Reshaping an antibody interface with thioredoxin

The target was a thioredoxin from an unclassified Armatimonadota bacterium: MSNPIIQLTTANFKSEVLDNETPILIDFWAPWCGPCRAMKPILAEVAETVAGKARIAQLNVDDEPEIASIFGISSIPTCYLMKGNRALTSFTGVLPPGEVASRILAKVDTV

The starting binder was an antibody Fv, its heavy and light chains each numbered sequentially: VH: QVQLQQPGAEVVKPGASVRLSCKASGYNFLYSLMNWVKQRPGQGLEWIGNIAPAINMINHNEKFKSKATLTADTSSSTAYMQLSSLTSDDSAVYYCARRGRGGRAFLYWGQGTTLTVSS VL: DVQMTQSPASLSVSVGETVTITCRASENINNELAWYQQKQGKSPQLLVYAASNLAAGVPSRFSGSGSGTQYSLKINSLQSEDFGSYYCQHYNGATVTFGSGTKLEIK

Predicted structure:
């Protein structure tokens, strides 16, 4: 896989997201969240589909409560598509891999 | 005691720019979204956009993307909105607002700044 | 993007009457809807969040209900201080959308 899923923390958030011009989809999740666990295989498939155009990441809201607070995360899973310091779109809940990929490509292809 | 302080009024000429301010206190300014809302006289509420100060993340209503520039000064806990190329359509009350604990609803609102664009 | 259709645009009613204001979303918004009251010359005030939860200090004569795409604010036994404008609001994760508003006037 040429587009590995990035594990985001407070320590690497700036370098991986804010200082990087390549779009990144961030999955906000927690281990106790059943639907969140269904997202991991979906994101692996999406990462293959969007390779070269977008990166895929996850952020554990229990480990990184400050970042989750900044994004106003009140339900999980929630995904944000970021480019640098700008949010391009977001959605809540589990979606099929084709739908997730389509939402990413719709935003990154309109640059 | 969350407080959002805005100047009461601004009067500007058409074609100019103005920078509106919203000074926050009583919460951690860095770790919260600050929202901006427009209301023309006798009309409804329109969301302009928001900013997350700690990471300078900015979201806009598409209608206002070229009109409004959102910034923040974390050292003074102040959010700013610059409005450019002012016309009479920009005459309105502008509010800053933030969410309450545990939700996305705007619990805290500034008193609003009345902007008058007058020739 | 989610579109919010609020109705009616205005109502003329008397103190003591019961009022219902509705908001329809263009898609399922999973109860992520708030209601605000705005009195003339004042900032909006939160009444209801998450479709049905009253904000602190809001009188029990106010109630929110609905699910999916259809939501309502009900005001039982109107008081003189309840006249003003009312707005619904949805937050979709990237943008915020307000309804067009309902002006509640004394008959």

The site ran from a target helix carrying E66, S69, I70 and F71, through a loop, to strands carrying M82, T89 and S90. Heavy-chain Y31 lay along the helix, while heavy-chain I55 and M57 covered a hydrophobic patch formed by target L18, I70, F71 and M82. Heavy-chain N56 and I58 hydrogen-bonded through their backbones to target N85, and light-chain G93 and A94 met target S90 and T89. Every structure and binding verdict here was computed from a modelled interface, and none was measured.

1. The first trial was heavy-chain Y31L, in CDR-H1. The tyrosine had rested against target E66 and I70, its backbone hydrogen-bonded to S69. Given this swap, the model expected improved binding, and the variant became the working design. Leucine kept the E66 contact and the hydrogen bond but eased off I70, and light-chain A94 left target T89. Those losses did not explain the gain; perhaps the smaller side chain sat more comfortably against the helix.

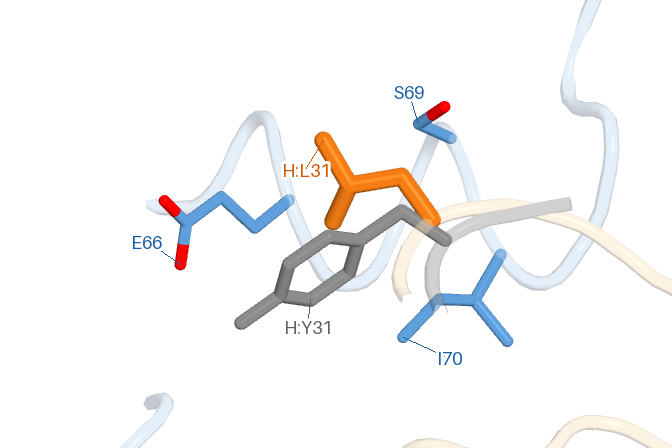
Heavy-chain Y31L beside target E66, S69 and I70, with the old side chain gray, the new one orange and target residues blue. These views use one predicted model apiece and draw its polar contacts as dashes; the text goes by what most predictions agree on, which may be fewer bonds.

2. Heavy-chain L31I replaced that leucine, with its hold on target E66 and S69, by its isomer. The predicted verdict was strongly destabilizing for binding. Isoleucine leaned on S69 but lost the hydrogen bond and E66. Heavy-chain I55 also left target L18, although other contacts formed with I70 and T89. Branching next to the backbone probably crowded its approach to the helix.

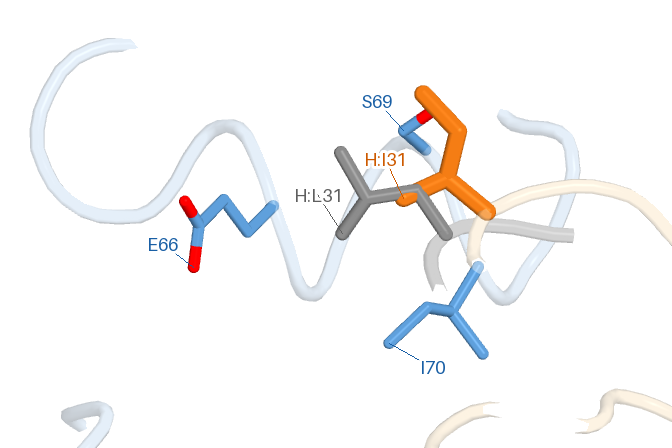
Heavy-chain L31I with target E66, S69 and I70.

3. Heavy-chain L33Y enlarged a residue that only grazed target I70. Compared with the working design, its predicted binding was judged far worse. The ring did settle against I70, but heavy-chain L31 lost target E66 and heavy-chain I58 lost its bond to target N85. The rigid ring may have made room by displacing its neighbours.

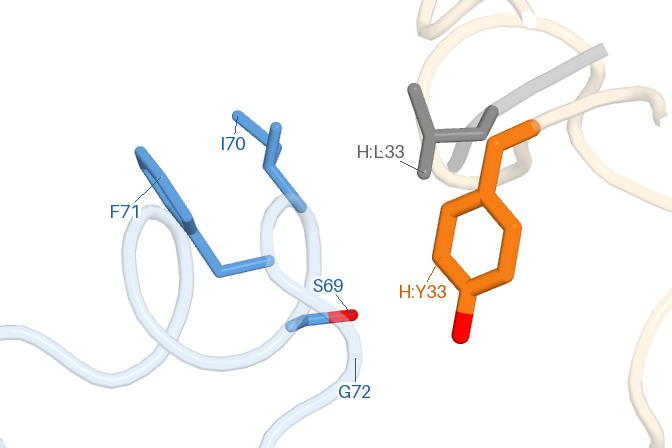
Heavy-chain L33Y with target S69, I70, F71 and G72.

4. Heavy-chain L31E put an acid where leucine met target E66 and bonded to S69. With it in the sequence, predicted affinity was lower. Glutamate merely brushed S69, and light-chain N92 lost its backbone bond to target S90. Repulsion from E66 was a plausible cause, along with the loss of a nonpolar surface.

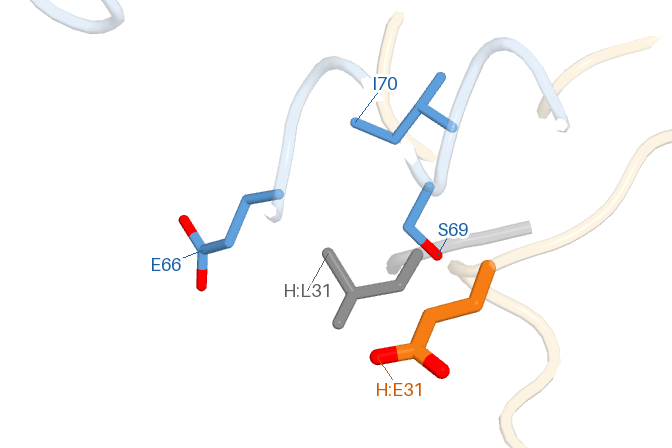
Heavy-chain L31E with target E66, S69 and I70.

5. Light-chain N30H/N92L changed CDR-L1 and CDR-L3 together. N30 had made no lasting contact, and N92 had bonded backbone to backbone with target S90. This binder was expected to bind more tightly than the working design, and took its place. The pose shifted: both new side chains lay against target T92, and the histidine hydrogen-bonded to its backbone. Heavy-chain R99 gained a bond to the target G72 backbone, heavy-chain A54 reached I70, and light-chain A94 took over bonding to S90, while heavy-chain M57, I58 and N59 gave up contacts with target N85 and A87. The new grip around T92 seemed to outweigh those losses, but neither swap could be credited alone.

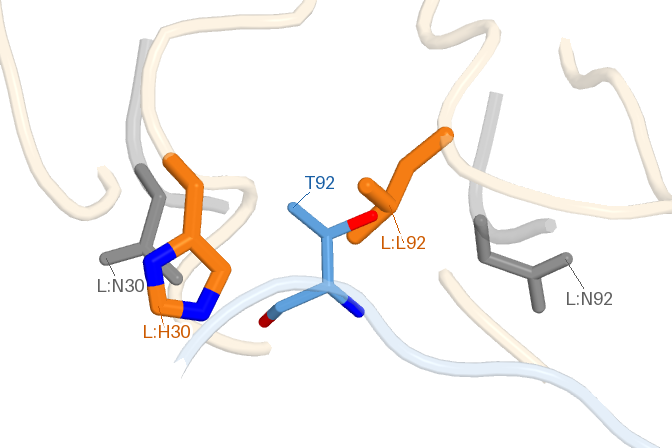
Light-chain N30H/N92L with target T92, the old binder laid onto the new pose.

6. Light-chain G93Y added a ring to a glycine lying just within reach of target Y80 and S90. The model expected greatly diminished binding. It could not place the variant reliably, so there were no contacts to read. Probably the loop lacked room for tyrosine or needed glycine's backbone freedom.

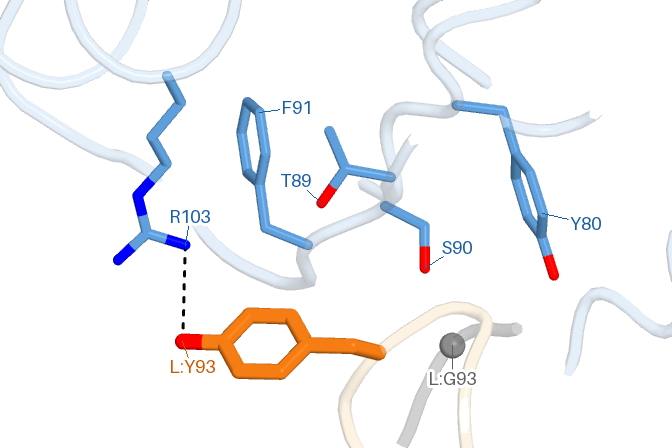
Light-chain G93Y with target Y80, T89, S90, F91 and R103.

7. Heavy-chain N59L, in CDR-H2, replaced an asparagine that skimmed target A87. The swap was predicted to destabilize binding. Yet leucine nestled against A87, heavy-chain L33 met target F71 and G72, and light-chain G93 bonded to target T92. The added contacts did not account for the result, though leucine could not offer a hydrogen bond to the A87 backbone, as asparagine had before the pose shifted.

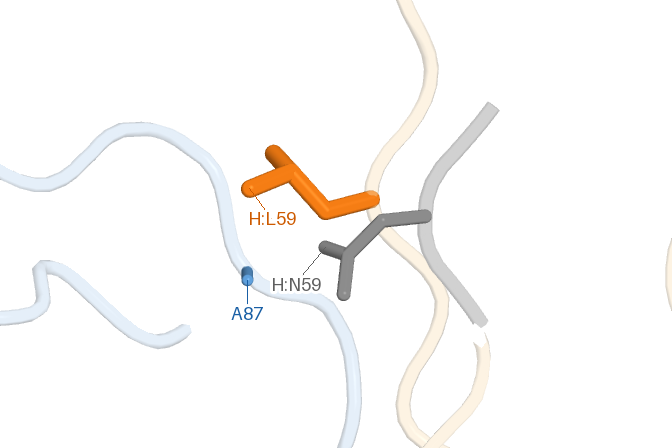
Heavy-chain N59L with target A87.

8. Heavy-chain N59W put tryptophan at the same light contact with target A87. Against the working design, its computed binding was judged much worse. No dependable pose emerged. Taken with leucine, this suggested that the position preferred a small polar side chain to hydrophobic bulk.

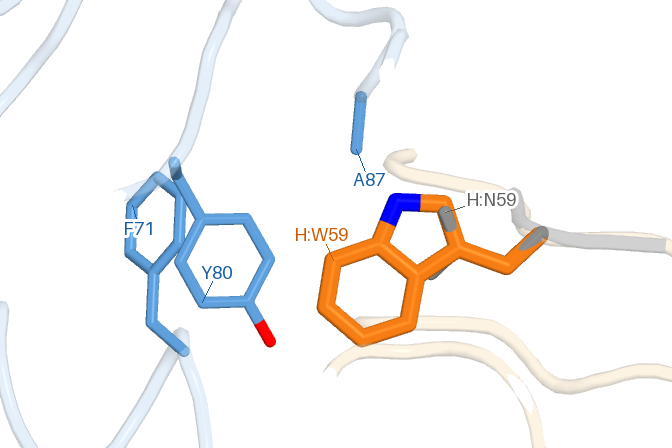
Heavy-chain N59W with target F71, Y80 and A87, the variant laid onto the earlier design's pose.

9. Heavy-chain L31V shortened the leucine, which in the shifted pose touched both target E66 and I70 and still bonded to S69. With valine in place, predicted affinity fell. Only glancing contact with S69 and I70 remained. Like isoleucine, valine branches next to the backbone and lost the hydrogen bond, so shape seemed to matter beyond hydrophobicity.

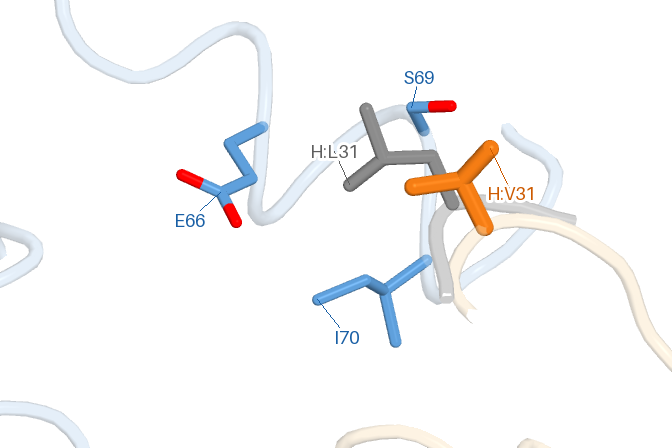
Heavy-chain L31V with target E66, S69 and I70.

10. Heavy-chain A52L/I55T altered a pair in CDR-H2. A52 had scarcely reached target I70, whereas I55 had covered L18, I70 and F71. This binder was expected to bind far less tightly than the working design, and its pose was uncertain. Leucine may have crowded I70, or threonine may have been too small and polar for the patch; the trial could not separate them.

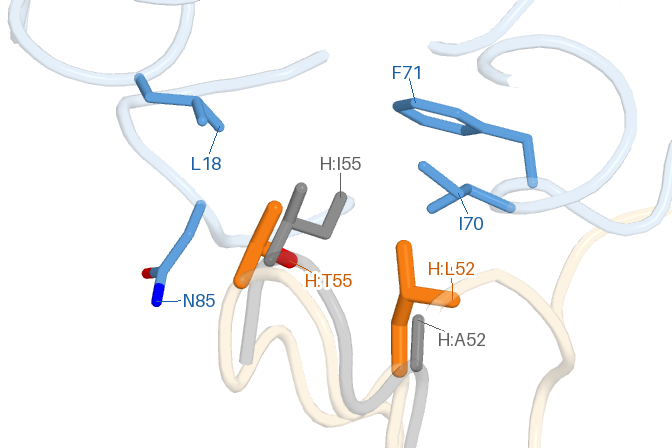
Heavy-chain A52L/I55T with target L18, I70, F71 and N85, the variant laid onto the earlier design's pose.

11. Heavy-chain R99Y, in CDR-H3, removed an arginine that hydrogen-bonded to target S74 and the G72 backbone. Given this swap, the model expected diminished binding. Tyrosine found no steady partner. The target loop apparently suited arginine's flexible reach and multiple hydrogen-bond donors, which the ring could not reproduce.

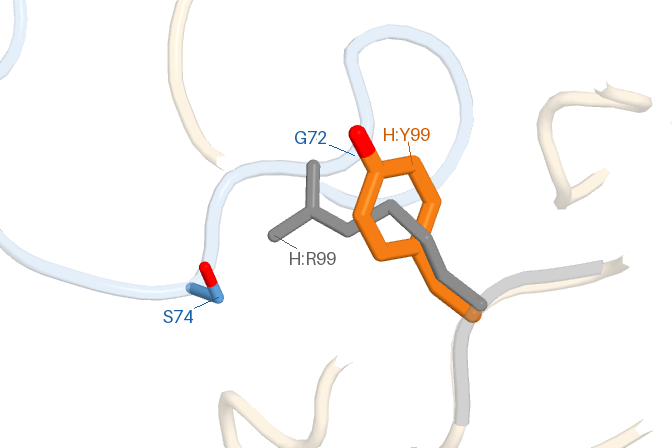
Heavy-chain R99Y with target G72 and S74.

12. Heavy-chain L30W enlarged a leucine at the fringe of target I70. The prediction was a severe destabilization of binding. The model settled on no trustworthy pose, leaving the cause open, although tryptophan may have disturbed how CDR-H1 met the helix.

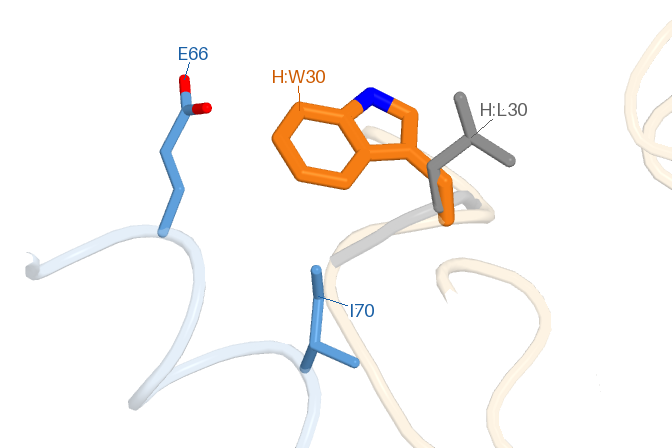
Heavy-chain L30W with target E66 and I70, the variant laid onto the earlier design's pose.

13. Light-chain E32R reversed the charge of a residue hydrogen-bonded to target S74 and S75. Set against the working design, its modelled binding was far worse. Arginine made no lasting contact and the pose shifted. Heavy-chain L31 lost target S69 and I70, and heavy-chain A54 also left I70, though other hydrophobic contacts formed. The glutamate, accepting bonds from the serines, had probably helped fix the whole binder's orientation.

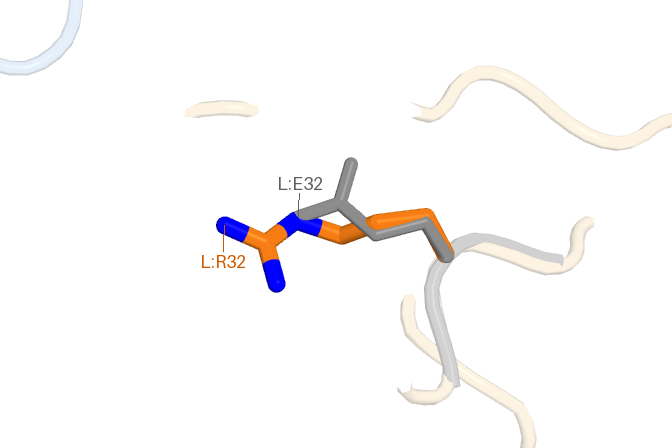
Light-chain E32R, the old binder laid onto the new pose, with no target residue close enough to be drawn.

14. Heavy-chain N56D/N59L changed N56, whose backbone bonded to target N85, and N59, which skimmed target A87. Once both were in the sequence, predicted affinity was much lower. The pose moved, neither new residue held the target, and heavy-chain L31 slipped off target I70. Since N59L alone had cost less, the aspartate probably added to the damage, perhaps by bringing an unpaired charge to the interface.

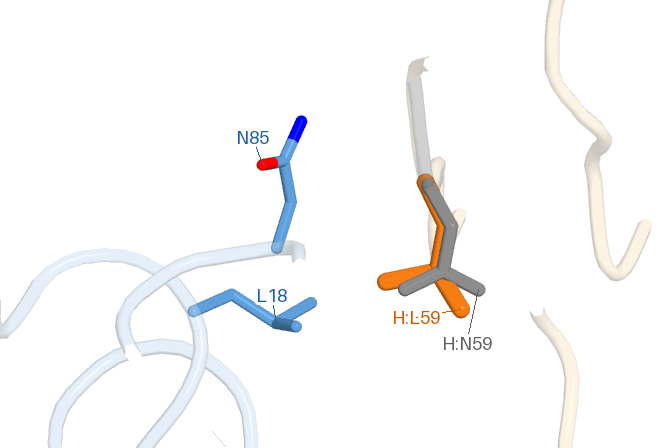
Heavy-chain N59L from the paired swap, with target L18 and N85, the old binder laid onto the new pose.

15. Heavy-chain L31G removed the side chain that lay against target E66 and I70, beside the backbone bond to S69. This binder was expected to bind less tightly than the working design. The S69 bond survived, and heavy-chain I58 regained its bond to target N85, but the side-chain packing was gone. The hydrogen bond alone therefore seemed insufficient.

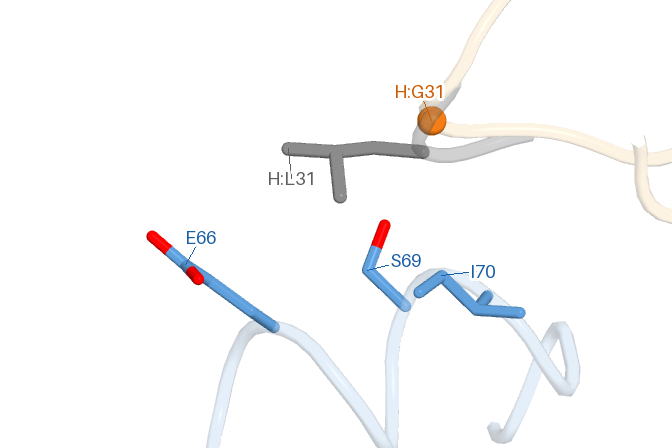
Heavy-chain L31G with target E66, S69 and I70.

16. Heavy-chain G103L gave a side chain to a CDR-H3 glycine in faint contact with target S74. The model expected sharply diminished binding. Leucine found no stable contact, heavy-chain R104 came against S74, and heavy-chain L31 lost target I70. The swap may have reshaped the loop while burying nothing useful.

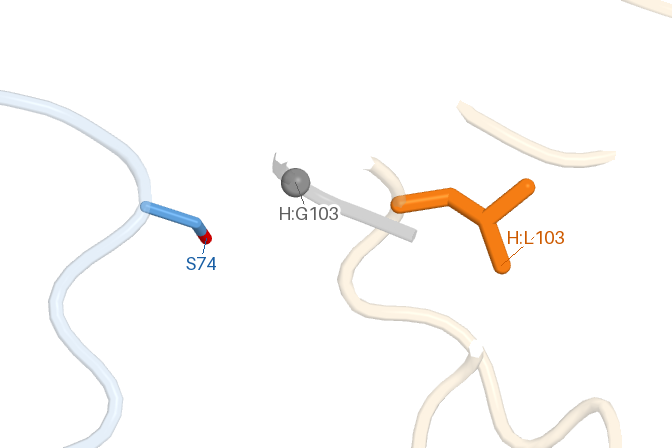
Heavy-chain G103L with target S74.

17. Heavy-chain L33K replaced a leucine that now brushed target I70, F71 and G72. The predicted verdict was stabilizing for binding, and the variant became the working design. Lysine lay against F71 and hydrogen-bonded to both its backbone and target Y80. Heavy-chain M57 and N59 recovered their contacts with target N85 and A87, and the light-chain G93 backbone bonded to Y80. A slender chain with a donor at its tip seemed to reach polar groups that leucine could not use and that tyrosine, in the earlier pose, had not engaged.

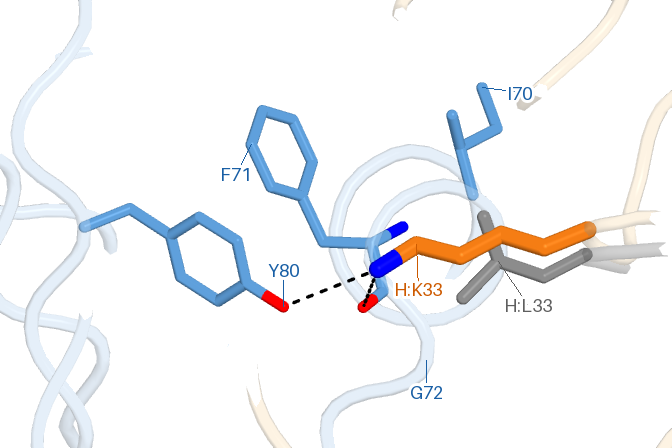
Heavy-chain L33K with target I70, F71, G72 and Y80.

The best design carried heavy-chain Y31L/L33K and light-chain N30H/N92L, and had a confidently modelled interface with far better predicted binding than the start: VH: QVQLQQPGAEVVKPGASVRLSCKASGYNFLLSKMNWVKQRPGQGLEWIGNIAPAINMINHNEKFKSKATLTADTSSSTAYMQLSSLTSDDSAVYYCARRGRGGRAFLYWGQGTTLTVSS VL: DVQMTQSPASLSVSVGETVTITCRASENIHNELAWYQQKQGKSPQLLVYAASNLAAGVPSRFSGSGSGTQYSLKINSLQSEDFGSYYCQHYLGATVTFGSGTKLEIK

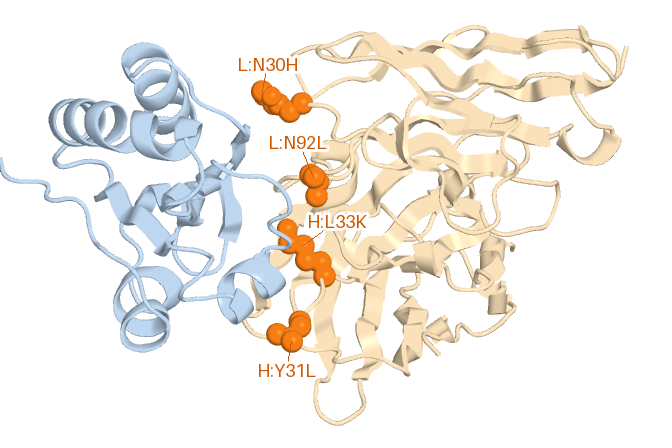
The whole final complex, target pale blue and binder pale orange, with side chains that differ from the start as orange spheres.

Overall, the predictions favored a hydrophobic centre with well-placed hydrogen bonds around it. Heavy-chain A54, I55 and M57 covered the target's L18, I70, F71 and M82 patch. Beside it, heavy-chain position 31 did best with leucine, which combined packing on the helix with a backbone bond to S69. Long, flexible donors suited heavy-chain 33 and 99, with lysine reaching target F71 and Y80, and arginine reaching G72 and S74. Asparagines were favored at heavy-chain 56 and 59, facing target N85 and A87.

On the light chain, the predictions favored the H30/L92 pair and an acceptor, E32, near target S75 and T92. Light-chain E27 also formed a salt bridge with target R103, though no trial tested it. The changes to avoid were aromatic bulk at heavy-chain 30, 33, 59 and 99, large side chains replacing light-chain G93 or heavy-chain G103, early branching, an acid or glycine at heavy-chain 31, charge reversal at light-chain 32, and the combined heavy-chain A52L/I55T swap.